The target was the chromosome segregation protein ParM from Enterobacteriaceae: MNNANMLEDGTEHRLERFSRIQKDALVLLLLCKEKGTAIVPFTRLLGFINSVPDCQVVAESNLRKSLKTLQQNGYVWKYRNKNDLTVSFELTSSGELQATSFRVRRLEAWGQADE

The starting design was an 89-residue minibinder: MSRRLTMEEEFERDHGPHLEPSPPPVAAVPYEVAGVRIEAWVAGEDMLAVQADPPRLSRRVARRVFREFRRLVPGYEVSQDVFFLALEQ

The site on ParM had two parts. A helical face, with Leu28, Leu31, Cys32 and Phe48 bordered by Lys35 and Arg103, received the binder's first helix. A stretch of strand and loop, from target Trp77 to Asn83, met the binder's sheet and paired with its third strand through backbone hydrogen bonds. All structures and binding outcomes here were predicted by computation, and none was measured in an experiment. Each round began from the current lead, the best design up to that point.

Round 1 put glutamate in place of Phe11, and predicted binding worsened sharply. In the binder's first helix, the phenylalanine had nestled among target Leu28, Leu31, Cys32 and Phe48. The variant could not be placed reliably on the target, probably because this nonpolar patch offered a carboxylate nothing in return for shedding its water. Phe11 stayed.

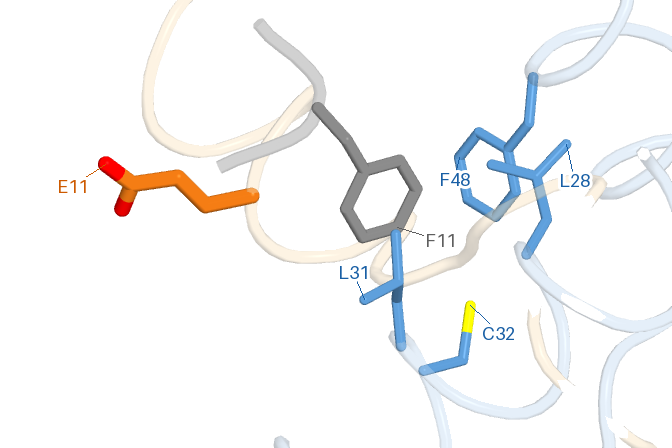
Glutamate (orange) in place of Phe11 (gray), overlaid on the earlier pose, with target Leu28, Leu31, Cys32 and Phe48 in blue. The close-ups each come from a single predicted structure, whose polar contacts are dashed; the text follows the consensus of the predictions, so the two can differ.

Round 2 combined aspartate in place of Glu8 with leucine in place of Glu77, a pair predicted to disfavor complex formation strongly relative to the current lead. Binder Glu8 had lain against target Leu31 and Leu107 and formed a salt bridge with Arg103, while the backbone of binder Glu77 had hydrogen-bonded to target Lys82. No dependable bound structure emerged. The shorter aspartate may have fallen short of its partners, but neither substitution was tested alone, and both were dropped.

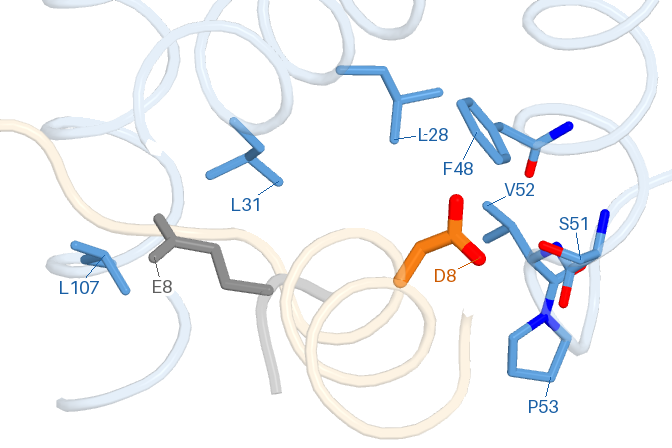
Aspartate in place of Glu8, overlaid on the earlier pose, with target residues including Leu28, Leu31, Phe48 and Leu107.

Once arginine stood in place of Trp41 in round 3, the binder was expected to grip the target more tightly than the current lead did. From the binder's second strand, arginine preserved the tryptophan's contacts with target Trp77 and Tyr79, including the hydrogen bond to Tyr79, and added a salt bridge to Glu90. Its flat, charged tip probably suited a spot where aromatic rings adjoined an acid. Although binder Leu85 lost touch with target Arg80, this variant became the current lead.

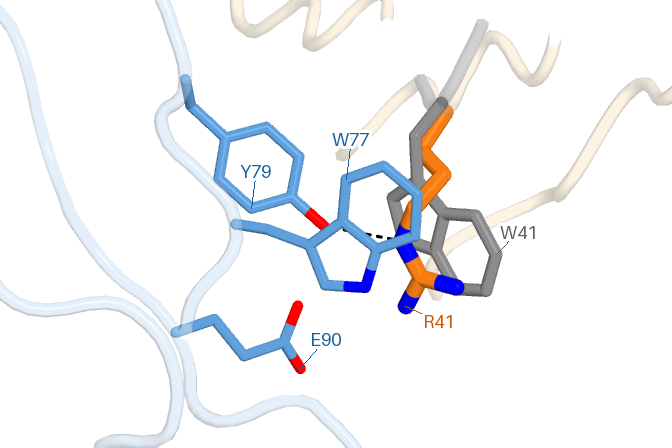
Arginine in place of Trp41, with target Trp77, Tyr79 and Glu90.

With phenylalanine in place of Met47 in round 4, the target was predicted to be engaged about as well as by the current lead. On the binder's third strand, methionine had touched target Ile39 and Tyr79, and the ring also reached Asn81 and Ser88. Other contacts came and went, with binder Ala43 parting from target Tyr79, for example, so gains and losses may have cancelled. The lead was unchanged.

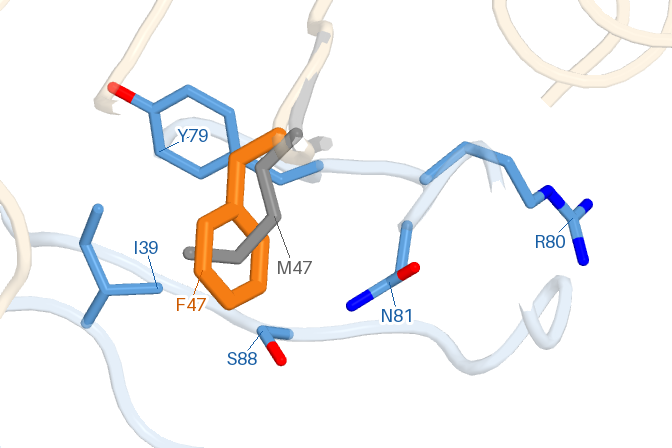
Phenylalanine in place of Met47, with target Ile39, Tyr79, Arg80, Asn81 and Ser88.

The round 5 variant, with threonine in place of Val61, was computed to bind about as well as the current lead. Neither side chain made lasting contact with the target from the binder's second helix, which plausibly explained the indifference. Valine remained.

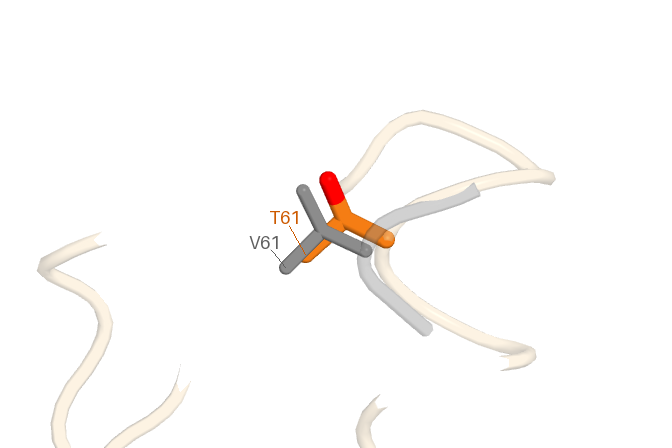
Threonine in place of Val61, with no target residue near enough to draw.

Round 6 tested phenylalanine in place of Tyr76, and predicted binding improved. This binder loop residue rested against target Lys82 with or without its hydroxyl. Elsewhere, binder Leu85 regained target Arg80, while binder Glu8 and Val78 lost some packing. These contacts did not clearly explain the gain. Phe76 joined Arg41 in the current lead.

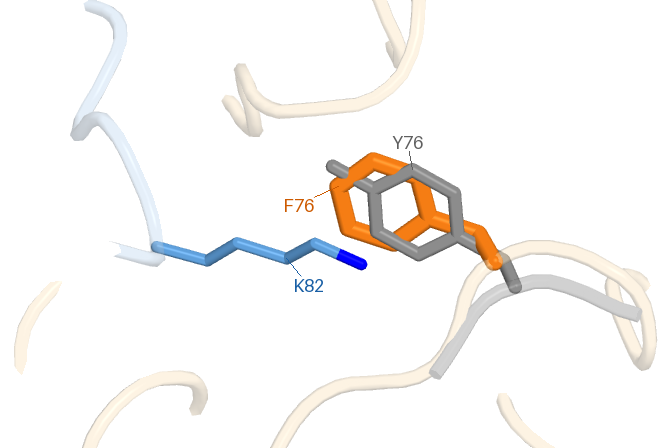
Phenylalanine in place of Tyr76, with target Lys82.

In round 7, tryptophan in place of Thr6 seemed to leave modelled complex formation unaffected relative to the current lead. Near the binder's amino terminus, threonine had touched target Trp110, whereas the indole lay against target Val52 and Pro53. The larger residue apparently traded one nonpolar contact for another, and it was not kept.

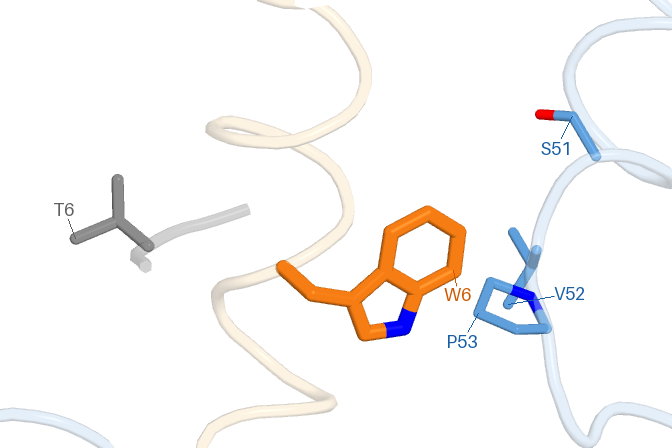
Tryptophan in place of Thr6, with the old binder overlaid on the new pose beside target Ser51, Val52 and Pro53.

Once aspartate stood in place of Gln89 in round 8, the binder was expected to hold the target about as tightly as the current lead did. The terminal glutamine had touched target Lys78 and hydrogen-bonded to its backbone. Aspartate gave up that bond but formed salt bridges with target Lys78 and Arg80, and its backbone bonded to Gln71. At a chain end, such pairs may barely repay the cost of lost water and mobility. Gln89 stayed.

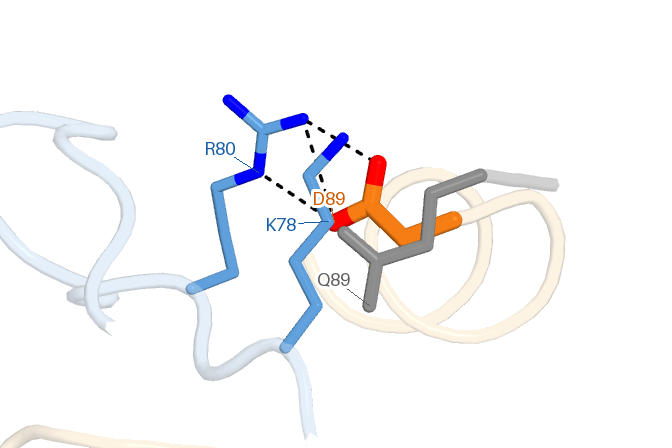
Aspartate in place of Gln89, with target Lys78 and Arg80.

With histidine in place of Pro23 in round 9, computed engagement of the target roughly matched that of the current lead. Either residue in this binder loop only grazed target Gly36. Neighboring binder Ser22 gained a backbone hydrogen bond to that glycine, without evident benefit, and proline was retained.

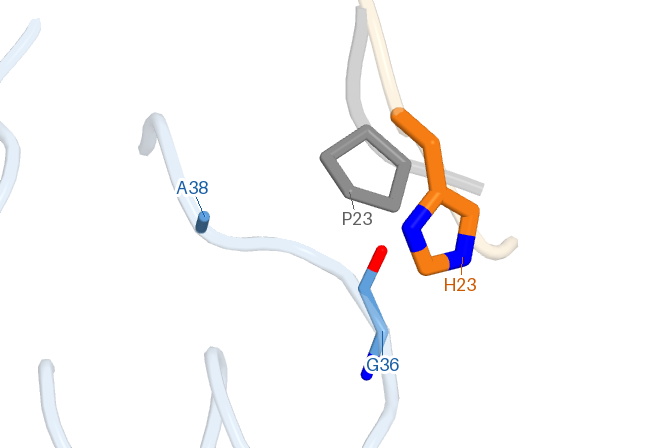
Histidine in place of Pro23, with target Gly36 and Ala38.

The round 10 variant, with phenylalanine in place of His15, was predicted to bind about as avidly as the current lead. In the binder's first helix, histidine had leaned on target Phe48 and hydrogen-bonded to Ser51. Phenylalanine kept Phe48 and spread onto target Leu28, Cys32 and Arg44. Broader packing may simply have compensated for the missing hydrogen bond. His15 stayed.

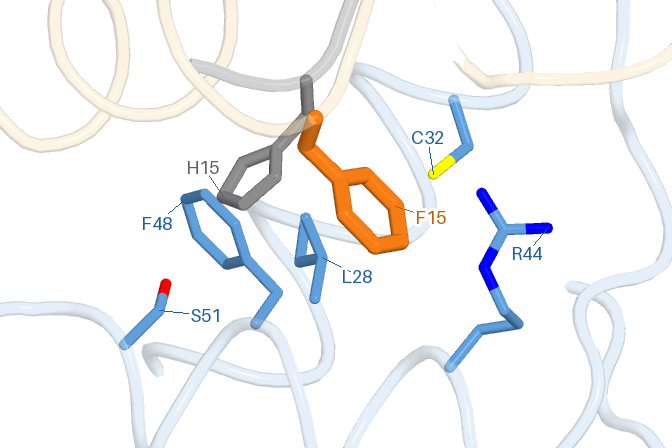
Phenylalanine in place of His15, with target Leu28, Cys32, Arg44, Phe48 and Ser51.

Round 11 brought tyrosine in place of His18 and glutamate in place of Pro23, and predicted binding held steady. Before and after, binder position 18 only brushed target Arg44, and position 23 only brushed target Gly36. Both side chains were probably too peripheral to matter much, and neither substitution was carried forward.

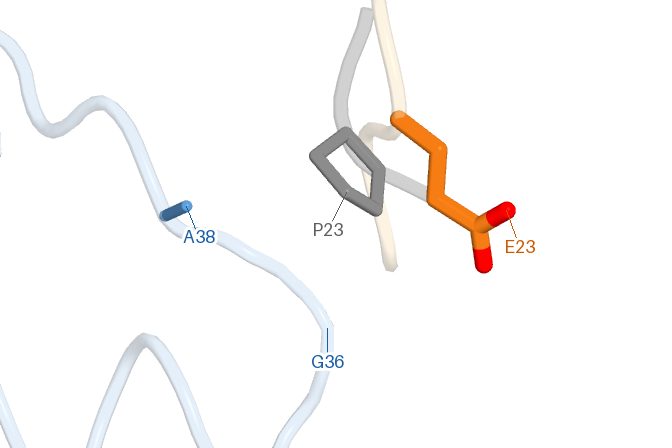
Glutamate in place of Pro23, with target Gly36 and Ala38.

Round 12 combined valine in place of Pro25 with phenylalanine in place of Met47, a pair predicted to favor complex formation relative to the current lead. The loop proline had made no lasting contact, while valine lightly touched target Tyr79 and Glu90. Both residues at binder position 47 met target Ile39, Tyr79 and Asn81. Binder Leu19 and Ser22 gained packing against target Thr37, so the loop may have settled more closely. Phe47 alone had been neutral, but in an earlier lead, and Val25 was never tried alone, so the credit could not be divided. Both entered the current lead.

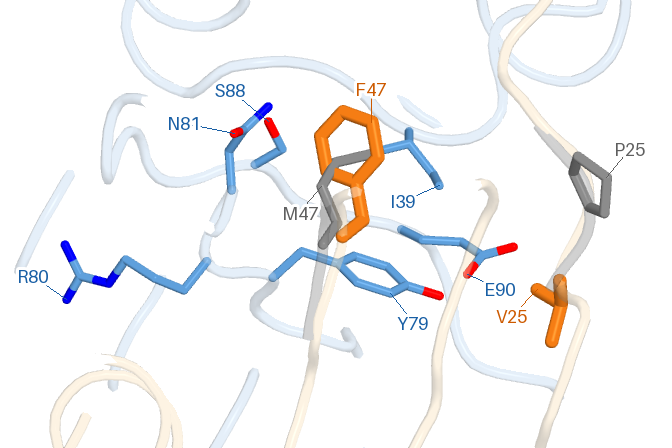
Phenylalanine in place of Met47 and valine in place of Pro25, with target Ile39, Tyr79, Arg80, Asn81, Ser88 and Glu90.

Once aspartate stood in place of Glu45 in round 13, the expected grip was about as tight as the current lead's. This binder loop residue hydrogen-bonded to target Lys82 through its backbone in both cases, so shortening the side chain while keeping its charge presumably changed little. Glu45 remained.

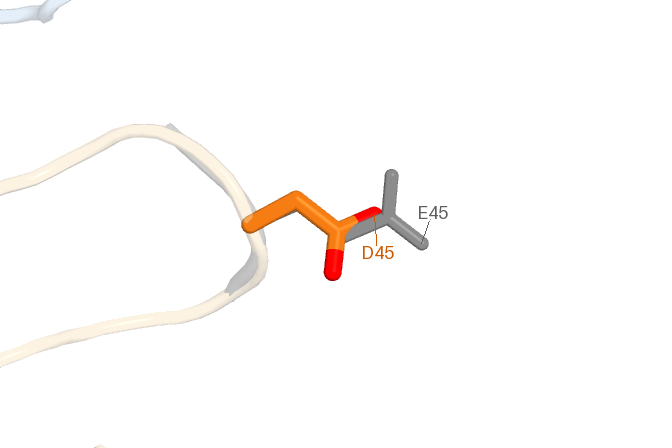
Aspartate in place of Glu45, with no target residue close enough to show.

With glutamine in place of Ala86 in round 14, the target was predicted to be engaged about as well as by the current lead. From the binder's third helix, alanine had scarcely reached target Arg80. Glutamine lay against it and hydrogen-bonded both to it and to the backbone of target Lys78. However, binder Glu45 lost its bond to target Lys82, and binder Leu85 shifted from the target's own Leu85 to Arg80, perhaps offsetting the additions. Alanine was kept.

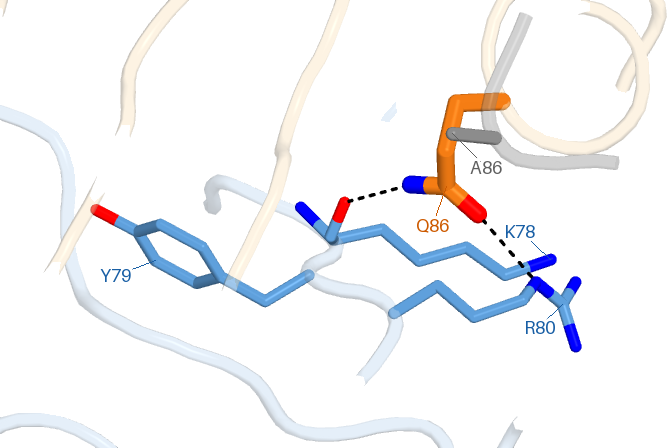
Glutamine in place of Ala86, with target Lys78, Tyr79 and Arg80.

The round 15 variant, with tyrosine in place of Gln89, was computed to bind about as well as the current lead. Glutamine's hydrogen bonds to target Lys78 and Arg80 disappeared, and tyrosine found no stable partner, though binder Arg4 and Glu88 gained salt bridges to target Asp114 and Lys78, respectively. Together with round 8, this suggested that the terminal side chain contributed little overall. The lead was unchanged.

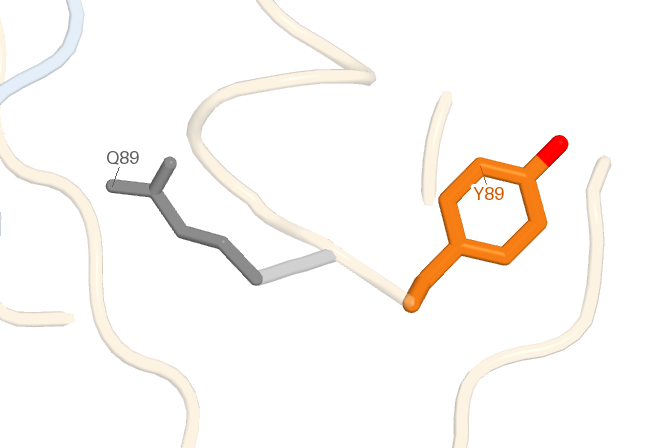
Tyrosine in place of Gln89, with the old binder overlaid on the new pose and no target residue near enough to draw.

Round 16 brought isoleucine in place of Pro23 and methionine in place of Ala49, and predicted binding worsened. Binder position 23 only skimmed target Ile39 either way. On the third strand, alanine had touched target Tyr79, and methionine extended to Trp77 and Lys78 as well. Meanwhile, binder Leu19 lost contact with target Thr37, and binder Ser22 with target Ile39. Either added bulk on the strand or an altered loop could have been responsible, and both substitutions were discarded.

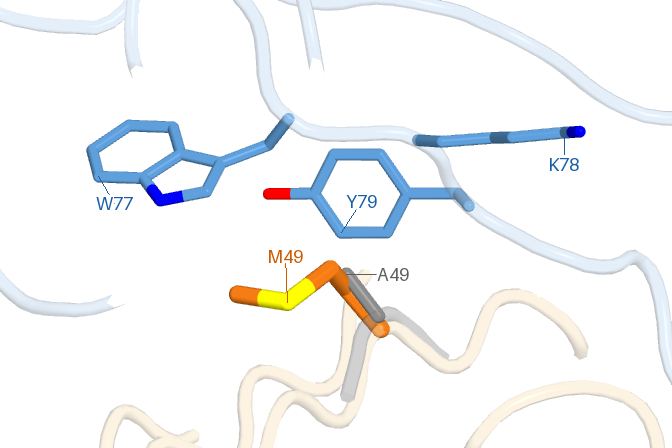
Methionine in place of Ala49, with target Trp77, Lys78 and Tyr79.

In round 17, aspartate in place of Leu48 was predicted to disfavor complex formation greatly relative to the current lead. The leucine's backbone had paired with that of target Arg80, and the variant yielded no trustworthy binding arrangement. Aspartate is a poor strand former, so it may have unsettled the binder's third strand. Even a backbone contact can depend on the side chain that holds it in shape. Leu48 stayed.

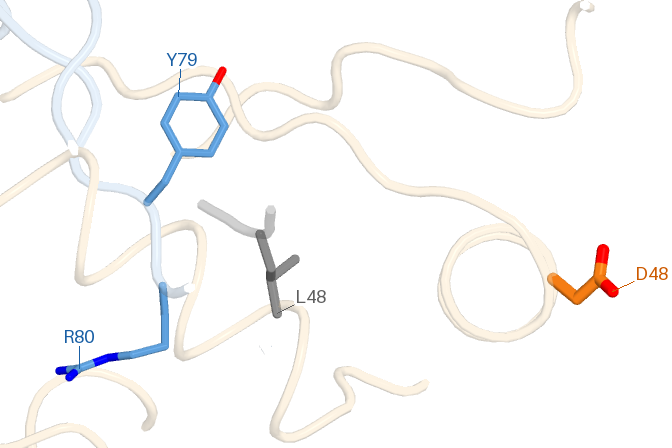
Aspartate in place of Leu48, overlaid on the earlier pose, with target Tyr79 and Arg80.

The best design of the series was the round 12 variant, carrying Val25, Arg41, Phe47 and Phe76. Its interface was modelled with confidence, and it was predicted to bind far better than the start. Its sequence was: MSRRLTMEEEFERDHGPHLEPSPPVVAAVPYEVAGVRIEARVAGEDFLAVQADPPRLSRRVARRVFREFRRLVPGFEVSQDVFFLALEQ

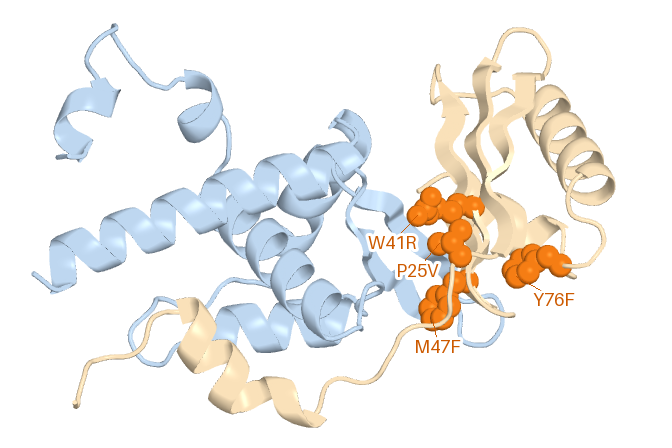
The whole final complex, with the target pale blue, the binder pale orange and the side chains that differ from the start as orange spheres.

Taken together, the predictions favored a binder that held both parts of the site. On the helical face, they favored a large nonpolar side chain, here phenylalanine, at binder position 11, with Glu8 and Glu12 reaching target Arg103 and Lys35. Along the sheet, they favored a good strand former such as leucine at binder position 48, and arginine at 41 to span target Trp77, Tyr79 and Glu90. They also preferred phenylalanine to tyrosine at binder position 76, and favored Val25 and Phe47 as a pair.

Changes at binder positions 6, 15, 18, 45, 61, 86 and 89 brought no predicted advantage, even when they added contacts. The clearest things to avoid were acidic residues at binder positions 11 and 48. Shortening Glu8 and enlarging Ala49 also called for caution, although each was tested only alongside a second substitution.